Side chains at the interface of a transglycosylase minibinder

The target is a transglycosylase SLT domain-containing protein from Hyphomicrobiales: MKRLTAAALAATIVLGLTTASTADSVKGNAEADNVQVAAVERFADRPYATIIAAHAKAHGVPVALAHAVVQIESSYRSTVTGAAGEVGLMQIKPATARGMGYRGSTKALYDPATNIKWGMRYLAGAMQRGDGSTCGTILKYNAGHYAKRMNPISKRYCSKVQREMARA

The starting design is a 71-residue minibinder: MVELTPRERRKLAVIGREYERALKEYGGPESYFDSAEERKAFFEAFYLSNPPRGLRLSREKLDEVLRKYAR

In silico complex, binder last:
């Protein structure tokens, strides 16, 4: 019967899905690795790219997200000071960095490598506390790790982040 | 144990020098990074940022090289 033939094709497809399920698991891991590899290569010409990539990868932060945050916070300028006392490439407050274990001076926190080290830890913490989405992460990065409700400032910030992550 | 070709060794030597110079003012990668995972990711970023023309290490070979930098 033609429906039994279709069921046999479905059974064949199920066996192929079992093989594809194994291949999909391997393919899924390969896709995640390829995404991070591609992002490192895509942003390689940006300032501080190797230090950004190192900290992002070590903390499970998407490299593209890390670069988007640096671009939006400082335009890759290490000397930027925010209105609320945020400093440097990732616009981290000295008190926030010290709360995570930073023991240096505020002046030393402007140093690109130091700023990225502590700013990336804050971004990773925001991501861990988020809902798995980019905007959930950005809410907690922008408004604080315990922010729960989206707001207009963080929503605009997330839109900028998403546009920047899409740029090549 | 995976053997590197002479071409692969030359590329890795260039990358290794860049890796060491990039952190010299911080006392080197062992002083700057808090973990072997961070040092490994940093070296890999140099490798990925400047791949040789038409040459890329297999994941197996790259993982062997990264183990040396994770010590």
């Amino acid at each position: 019967m033609k429906r039994l033939t279709a069921a046999a094709l479905a059974a064949t497809i199920v066996l192929g899905l079992t093989t594809a399920s194994t291949a999909d698991s391997v393919k899924g891991n390969a896709e995640a690795d390829n995404v991070q590899v591609a992002a490192v290569e895509r942003f390689a010409d940006r300032p501080y790219a190797t230090i950004i990539a190192a900290h992002a990868k070590a903390h499970g932060v998407p490299v593209a997200l890390a670069h988007a945050v640096v671009q939006i916070e400082s335009s890759y300028r290490s000397t930027v000071t925010g209105a609320a006392g945020e400093v440097g490439l990732m616009q981290i407050k000295p008190a926030t960095a010290r709360g995570m274990g930073y023991r240096g001076s505020t002046k030393a926190l402007y140093d690109p490598a130091t700023n990225i080290k502590w700013g990336m830890r804050y971004l990773a913490g925001a991501m861990q506390r988020g809902d798995g989405s980019t905007c959930g992460t950005i809410l907690k990065y922008n408004a604080g790790h315990y922010a729960k409700r989206m707001n207009p400032i963080s929503k605009r910030y997330c839109s900028k982040v998403q546009r920047e992550m899409a740029r090549a | 144990m995976v053997e590197l070709t002479p071409r692969e060794r030359r590329k890795l030597a260039v990358i290794g020098r860049e890796y060491e110079r990039a952190l010299k003012e911080y006392g080197g990668p062992e002083s700057y990074f808090d973990s072997a995972e961070e040092r490994k990711a940093f070296f890999e970023a140099f490798y990925l940022s400047n791949p040789p023309r038409g040459l890329r290490l297999s994941r197996e070979k790259l993982d062997e090289v990264l183990r040396k930098y994770a010590r």

The site is mostly helical. At its centre, target Thr50, Ile51, Ala53 and Ala54 form a largely nonpolar patch, covered by Ala41, Phe42, Ala45 and Phe46 from the binder's second helix. To one side, binder Tyr32 meets target His55 and Ala113; to the other, binder Leu48 rests on target Val37 and Val40. The target's charged Glu41, Lys57, Lys117 and Arg121 line the rim.

All structures and binding outcomes here come from evaluating computer models, not from measurement. Each design mutates the working design, meaning the best so far, and is compared with it.

The first design, Tyr26→Arg/Phe33→Tyr/Pro52→Tyr, is predicted to bind far worse than the start. Tyr26, in the binder's first helix, had hydrogen-bonded to target Asp111, and loop residue Phe33 had lain against target Ala54 and His55. Binder Pro52 had no consistent partner. The variant cannot be placed reliably, so its contacts are unknown and no single mutation can be blamed.

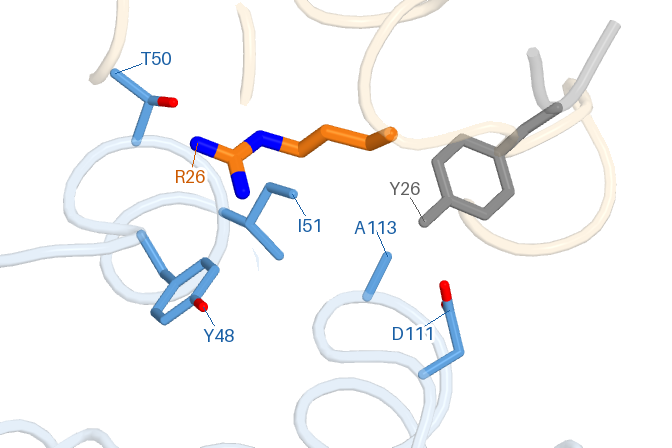
Tyr26→Arg overlaid on the earlier pose, with the old side chain gray, the new one orange, and target residues including Asp111 and Ala113 blue. Each close-up shows one of several predicted models, with close polar atoms joined by dashes; the text counts only contacts that most of the models share.

Phe42→Gln/Leu48→Tyr/Arg56→Tyr comes out far behind in the prediction, with no dependable binding position. Glutamine puts a polar amide where a ring covered target Thr50, Ile51 and Ala54, which probably costs hydrophobic packing. The tyrosines add bulk where leucine met the target's valines and remove the charge that paired with target Glu41.

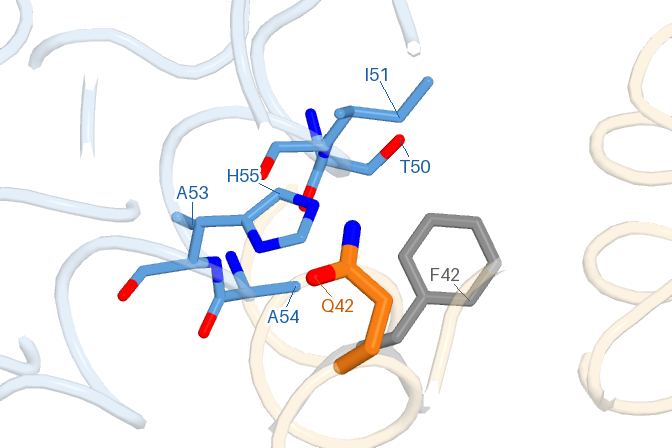
Phe42→Gln overlaid on the earlier pose, near target Thr50, Ile51 and Ala54.

With Gly28→Ile/Pro51→Arg, the modelled interaction gets much stronger. Neither loop position had a lasting contact before. Now Ile28 rests on target Ala113, and Arg51 forms a salt bridge with target Glu41. Binder Tyr26 also moves from target Asp111 and Ala113 to Thr50 and Ile51, while binder Tyr32 gains packing against target Lys117. Both the added nonpolar surface and the charge pairing plausibly help. This becomes the working design.

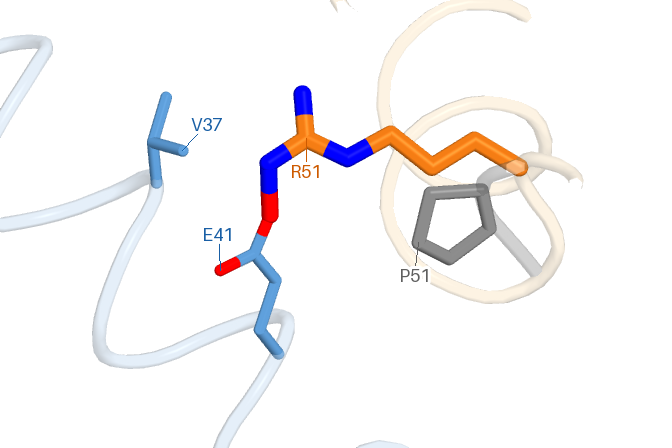
Pro51→Arg beside target Val37 and Glu41.

Tyr32→Phe/Ala45→Glu/Arg59→His is a large predicted loss, and the model finds no convincing placement. Phenylalanine lacks the hydroxyl that lets the Tyr32 side chain form hydrogen bonds. Glutamate brings size and charge to a position that sat against target Ala53 and Ala54, likely a poor fit. Arg59, in the binder's third helix, had paired with target Asp33, a role that mostly neutral histidine is less suited to.

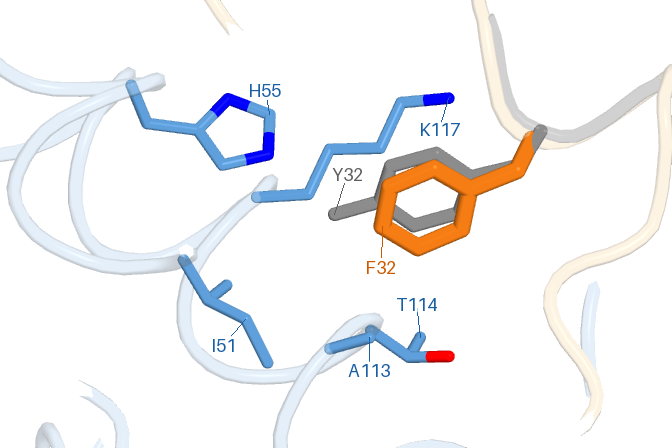
Tyr32→Phe overlaid on the earlier pose, near target His55, Ala113 and Lys117.

Glu38→Leu/Phe42→Tyr/Phe46→Lys, all in the second helix, makes a much poorer predicted binder. Leucine cannot keep the salt bridge to target Arg121. The other mutations bring a hydroxyl toward target Ile51, Ala54 and His55 and replace the ring over target Thr50 with a charge. Burying polar groups is costly and may contribute, though the new geometry is uncertain.

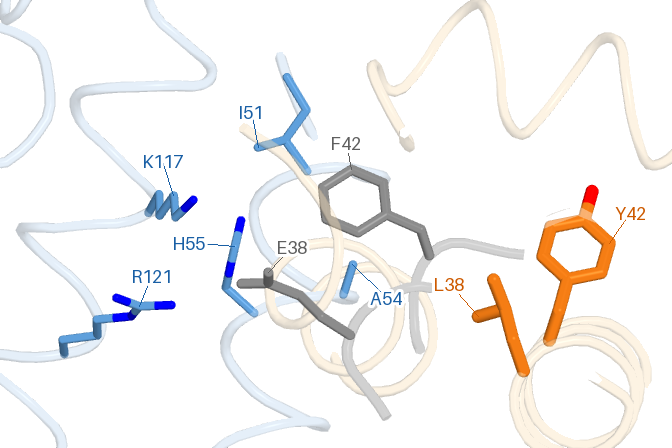
Phe42→Tyr and Glu38→Leu overlaid on the earlier pose, near target Ile51, His55 and Arg121.

Ala22→Phe/Tyr26→Arg/Ser49→Val comes out ahead in the prediction. From the first helix, Phe22 reaches target Thr50, which alanine did not. Val49 settles against target Ala49 where serine only skimmed the surface, and binder Ala45 gains contact with target Thr50. Arg26 gives up the tyrosine's packing, so the wider nonpolar cover seems to outweigh any cost there. All three mutations join the working design.

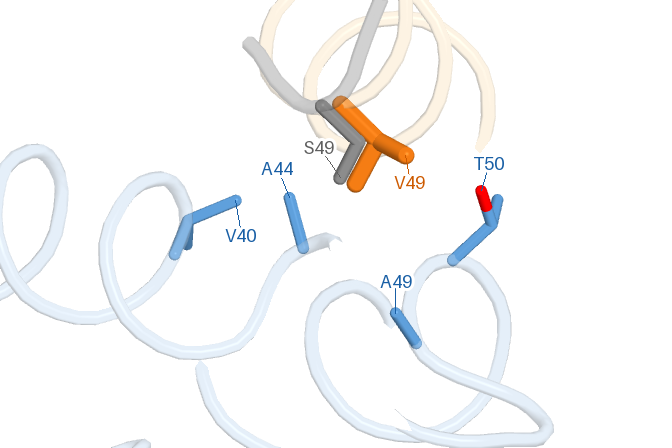
Ser49→Val among target Val40, Ala44, Ala49 and Thr50.

Ile28→Trp/Arg51→Leu/Arg56→Asn is predicted to bind far worse. The binder shifts, and tryptophan keeps the contact with target Ala113 while also reaching target Ile51. Neither Leu51 nor Asn56 in the binder's loop holds on to the target, however. Leaving target Glu41 without its arginine partners is a likely cause, although the bulky tryptophan may contribute.

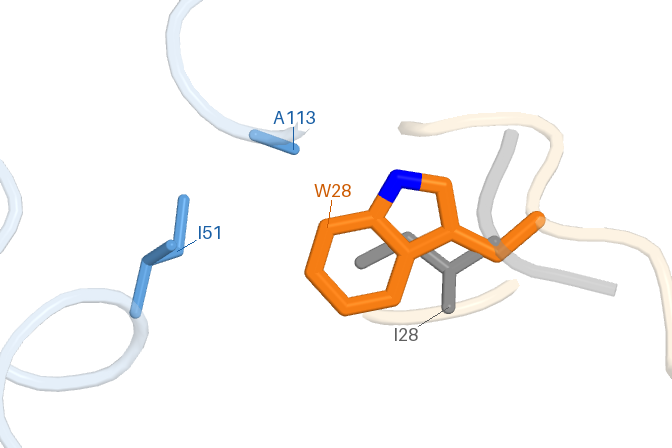
Ile28→Trp near target Ile51 and Ala113, with the old binder overlaid on the new pose.

The modelled interaction gets weaker with Glu44→Ile/Phe46→Tyr/Arg51→Gln. In a shifted pose, Tyr46 still covers target Thr50 as phenylalanine did. Ile44 only grazes target Lys57, where glutamate made a salt bridge, and Gln51 lets go of target Glu41. The lost charge pairs offer the simplest explanation.

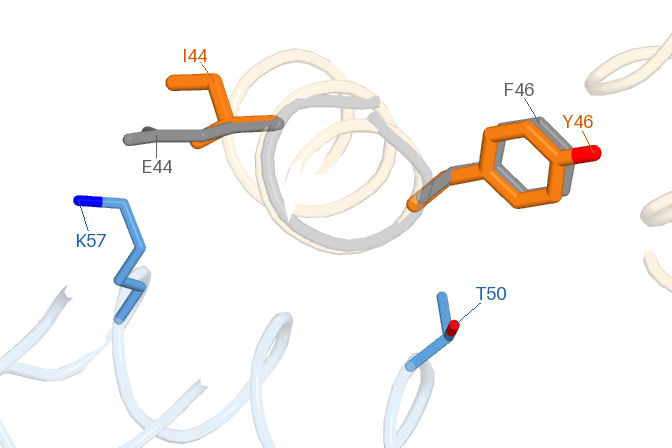
Glu44→Ile and Phe46→Tyr near target Lys57 and Thr50, with the old binder overlaid on the new pose.

Ile28→Val/Leu48→Phe is a predicted loss. Valine is one carbon smaller than isoleucine and scarcely reaches target Ala113. Phe48 meets target Val37 and Val40 just as leucine did. Thinner packing in the loop could be responsible, or a flat ring may fit those valines less well.

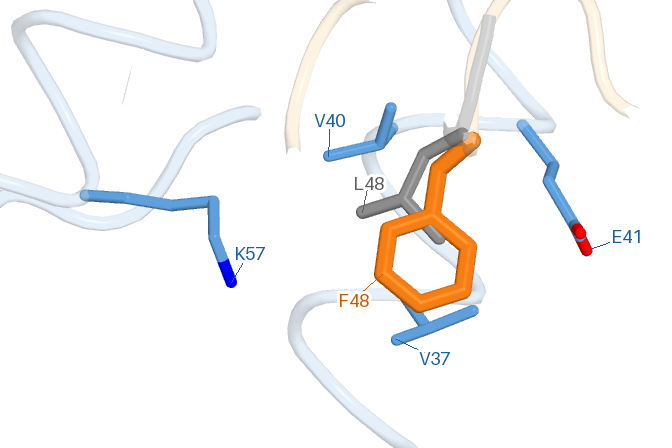
Leu48→Phe beside target Val37, Val40, Glu41 and Lys57.

Tyr32→Ile/Glu38→Arg/Val49→Lys falls far behind in the prediction and has no trustworthy pose. Each mutation plausibly works against the local chemistry. Isoleucine removes the ring and hydroxyl beside target His55, arginine sets a positive charge opposite target Arg121, and lysine replaces the nonpolar partner of target Ala49.

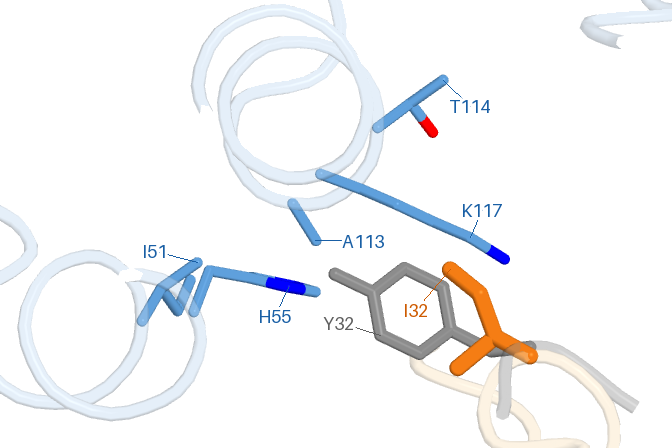
Tyr32→Ile overlaid on the earlier pose, near target His55, Ala113 and Lys117.

Glu37→Asp/Leu48→Ala gives a poorer predicted binder. The pose moves, and binder position 37 stays marginal, brushing target Thr22 and Ser25 instead of Ala58. Binder Ala48 still touches target Val40 but no longer Val37, suggesting that a methyl group is too short to span this patch.

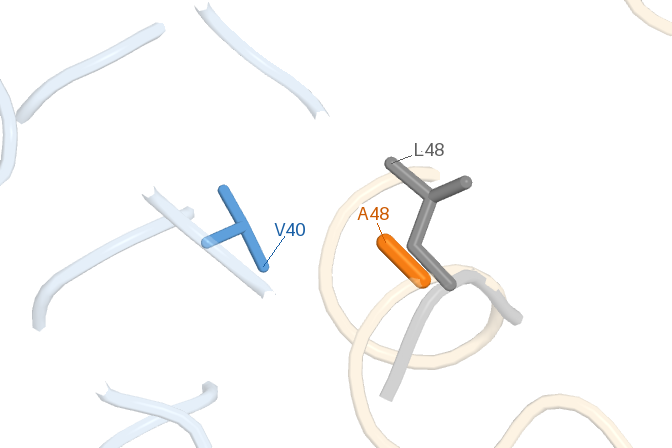
Leu48→Ala near target Val40, with the old binder overlaid on the new pose.

With Phe42→Pro/Ala45→Arg, the modelled interaction gets much weaker, and no clear binding position emerges. Proline removes the ring that lay on target Ile51, Ala54 and His55, and it tends to disrupt helices. Arginine probably cannot fit where alanine nestled against target Thr50, Ala53 and Ala54.

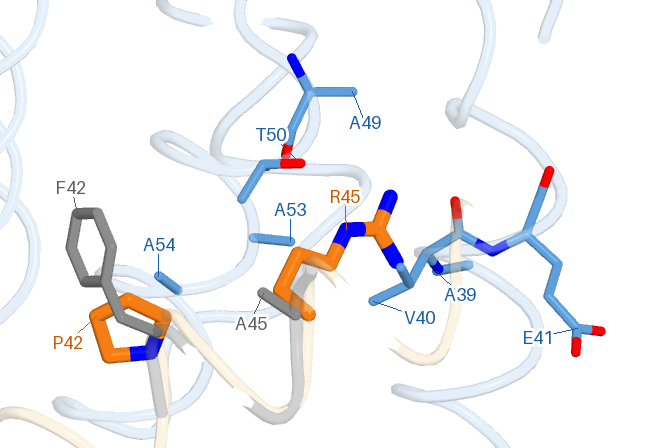
Ala45→Arg and Phe42→Pro overlaid on the earlier pose, near target Thr50, Ala53 and Ala54.

Phe22→Leu/Leu48→Phe is predicted to bind worse. Both positions keep their target partners, Thr50 for Leu22 and the valines for Phe48, but the binder shifts. Its Arg26 picks up target Tyr48 and Ile51, while its Ala45 leaves target Thr50 and its Arg56 loses target Glu41. Shape seems to matter as well as hydrophobicity. Phe48 has now appeared in two losses, though never alone.

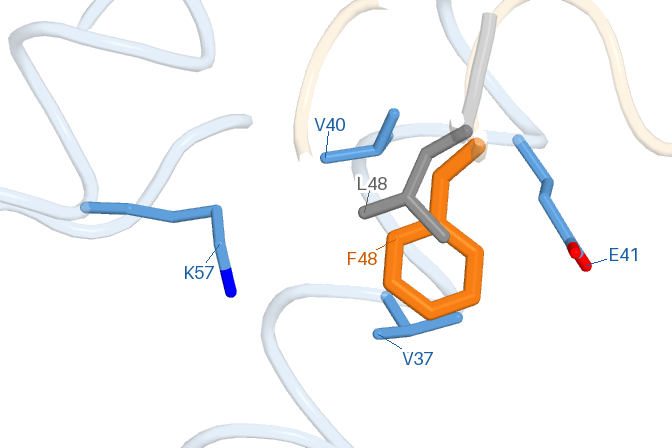
Leu48→Phe with target Val37, Val40, Glu41 and Lys57.

Phe22→His/Glu38→Asn/Val49→His brings a large predicted loss. Polar histidines replace the hydrophobic side chains on target Thr50 and Ala49, and asparagine removes the charge facing target Arg121. Packing and charge pairing may both suffer, but the modelled complex is too uncertain to show how.

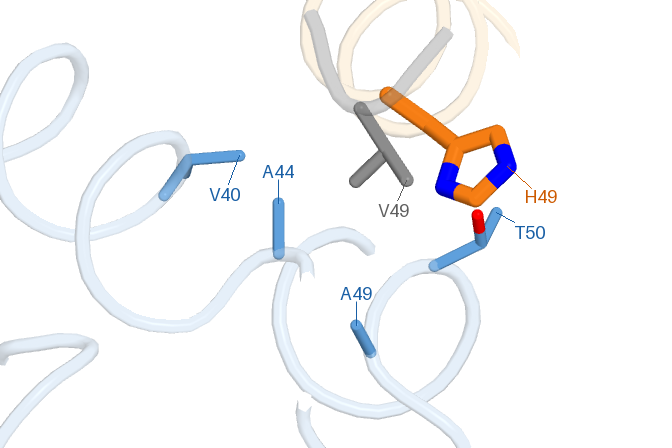
Val49→His overlaid on the earlier pose, near target Val40, Ala49 and Thr50.

Glu44→Gln/Arg59→Tyr comes out behind in the prediction. The original residues had mixed surroundings: Glu44 paired with target Lys57 while close to the target's negative Asp33, and Arg59 did the reverse. After a shift in pose, Gln44 hardly meets that lysine and Tyr59 has no stable partner. Removing the repulsions apparently does not make up for what is lost.

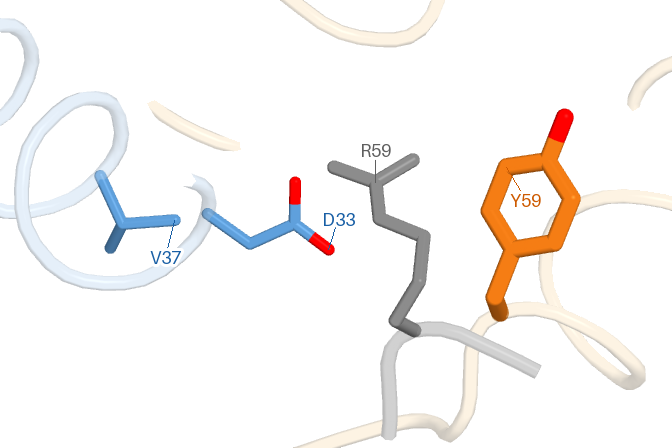
Arg59→Tyr beside target Asp33 and Val37.

Tyr32→Gln/Asp34→Asn/Glu37→Arg is a much poorer predicted binder. Gln32 keeps the contacts with target Ala113 and Lys117 but loses both hydrogen bonding and packing with target His55. Neutral Asn34 gives up the salt bridges to target Lys117 and Arg121. These losses seem to outweigh a new hydrogen bond from Arg37 to the backbone of target Ala58, and new packing between binder Ile28 and target Ile51.

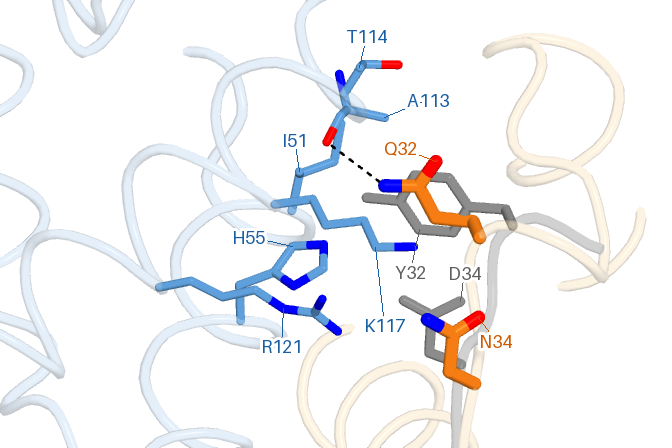
Tyr32→Gln and Asp34→Asn among target His55, Ala113, Lys117 and Arg121.

Ala41→Gln/Arg51→Lys/Arg56→Lys leaves predicted binding about the same, and is not carried forward. Gln41 keeps alanine's contacts with target Ala54 and Ala58 and adds target Lys57. Lys51 preserves the salt bridge to target Glu41, while Lys56 disengages and binder Arg59 loses target Asp33. Those lost pairings may be dispensable, or the glutamine's extra packing may offset them.

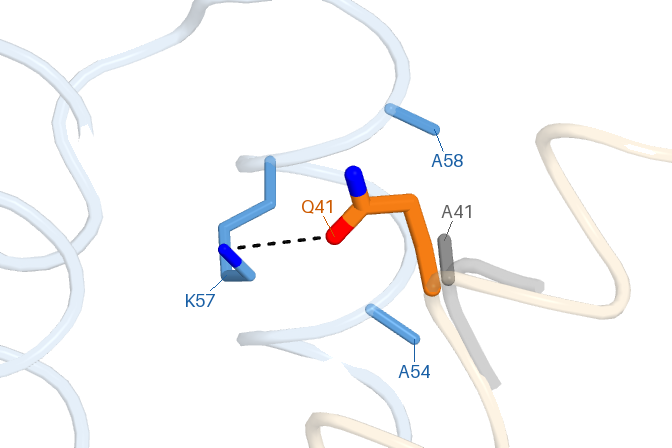
Ala41→Gln beside target Ala54, Lys57 and Ala58.

The best design overall carries Ala22→Phe/Tyr26→Arg/Gly28→Ile/Ser49→Val/Pro51→Arg. It has a confidently modelled interface and is predicted to bind far better than the start: MVELTPRERRKLAVIGREYERFLKERGIPESYFDSAEERKAFFEAFYLVNRPRGLRLSREKLDEVLRKYAR

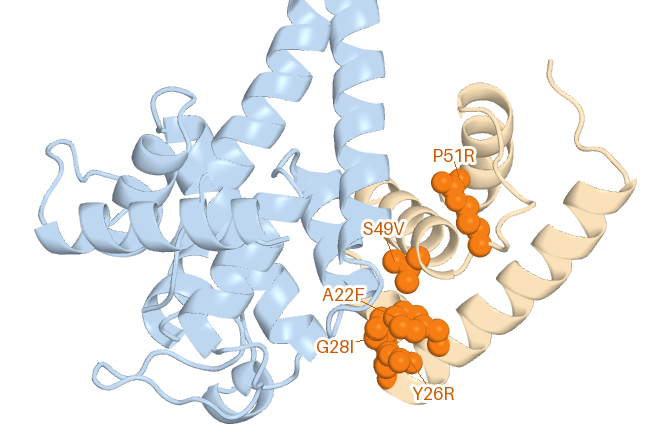
The final complex, with the target pale blue, the binder pale orange, and side chains that differ from the start as orange spheres.

Because the mutations always come in groups, the preferences of single positions are inferences. At the centre of this site, the predictions favor a close-fitting hydrophobic face: phenylalanines at binder positions 22, 42 and 46 over the target helix that carries Thr50, Ile51 and Ala54, with a small alanine at binder position 45. Medium aliphatic side chains extend that face, with binder Ile28 on target Ala113, binder Leu48 on target Val37 and Val40, and binder Val49 on target Ala49.

Around the rim, they favor a tyrosine at binder position 32, offering both a ring and a hydrogen bond to target His55, together with complementary charges. That means acids at binder positions 34, 38 and 44 for target Lys117, Arg121 and Lys57, and arginine or perhaps lysine at binder position 51 for target Glu41. Binder positions 26, 41 and 56 appear more forgiving. The changes to avoid, going by the predictions, are polar or charged groups in the hydrophobic face, proline within the second helix, bulk at position 45, resizing the side chains at 28 and 48, and neutralizing or reversing those rim charges.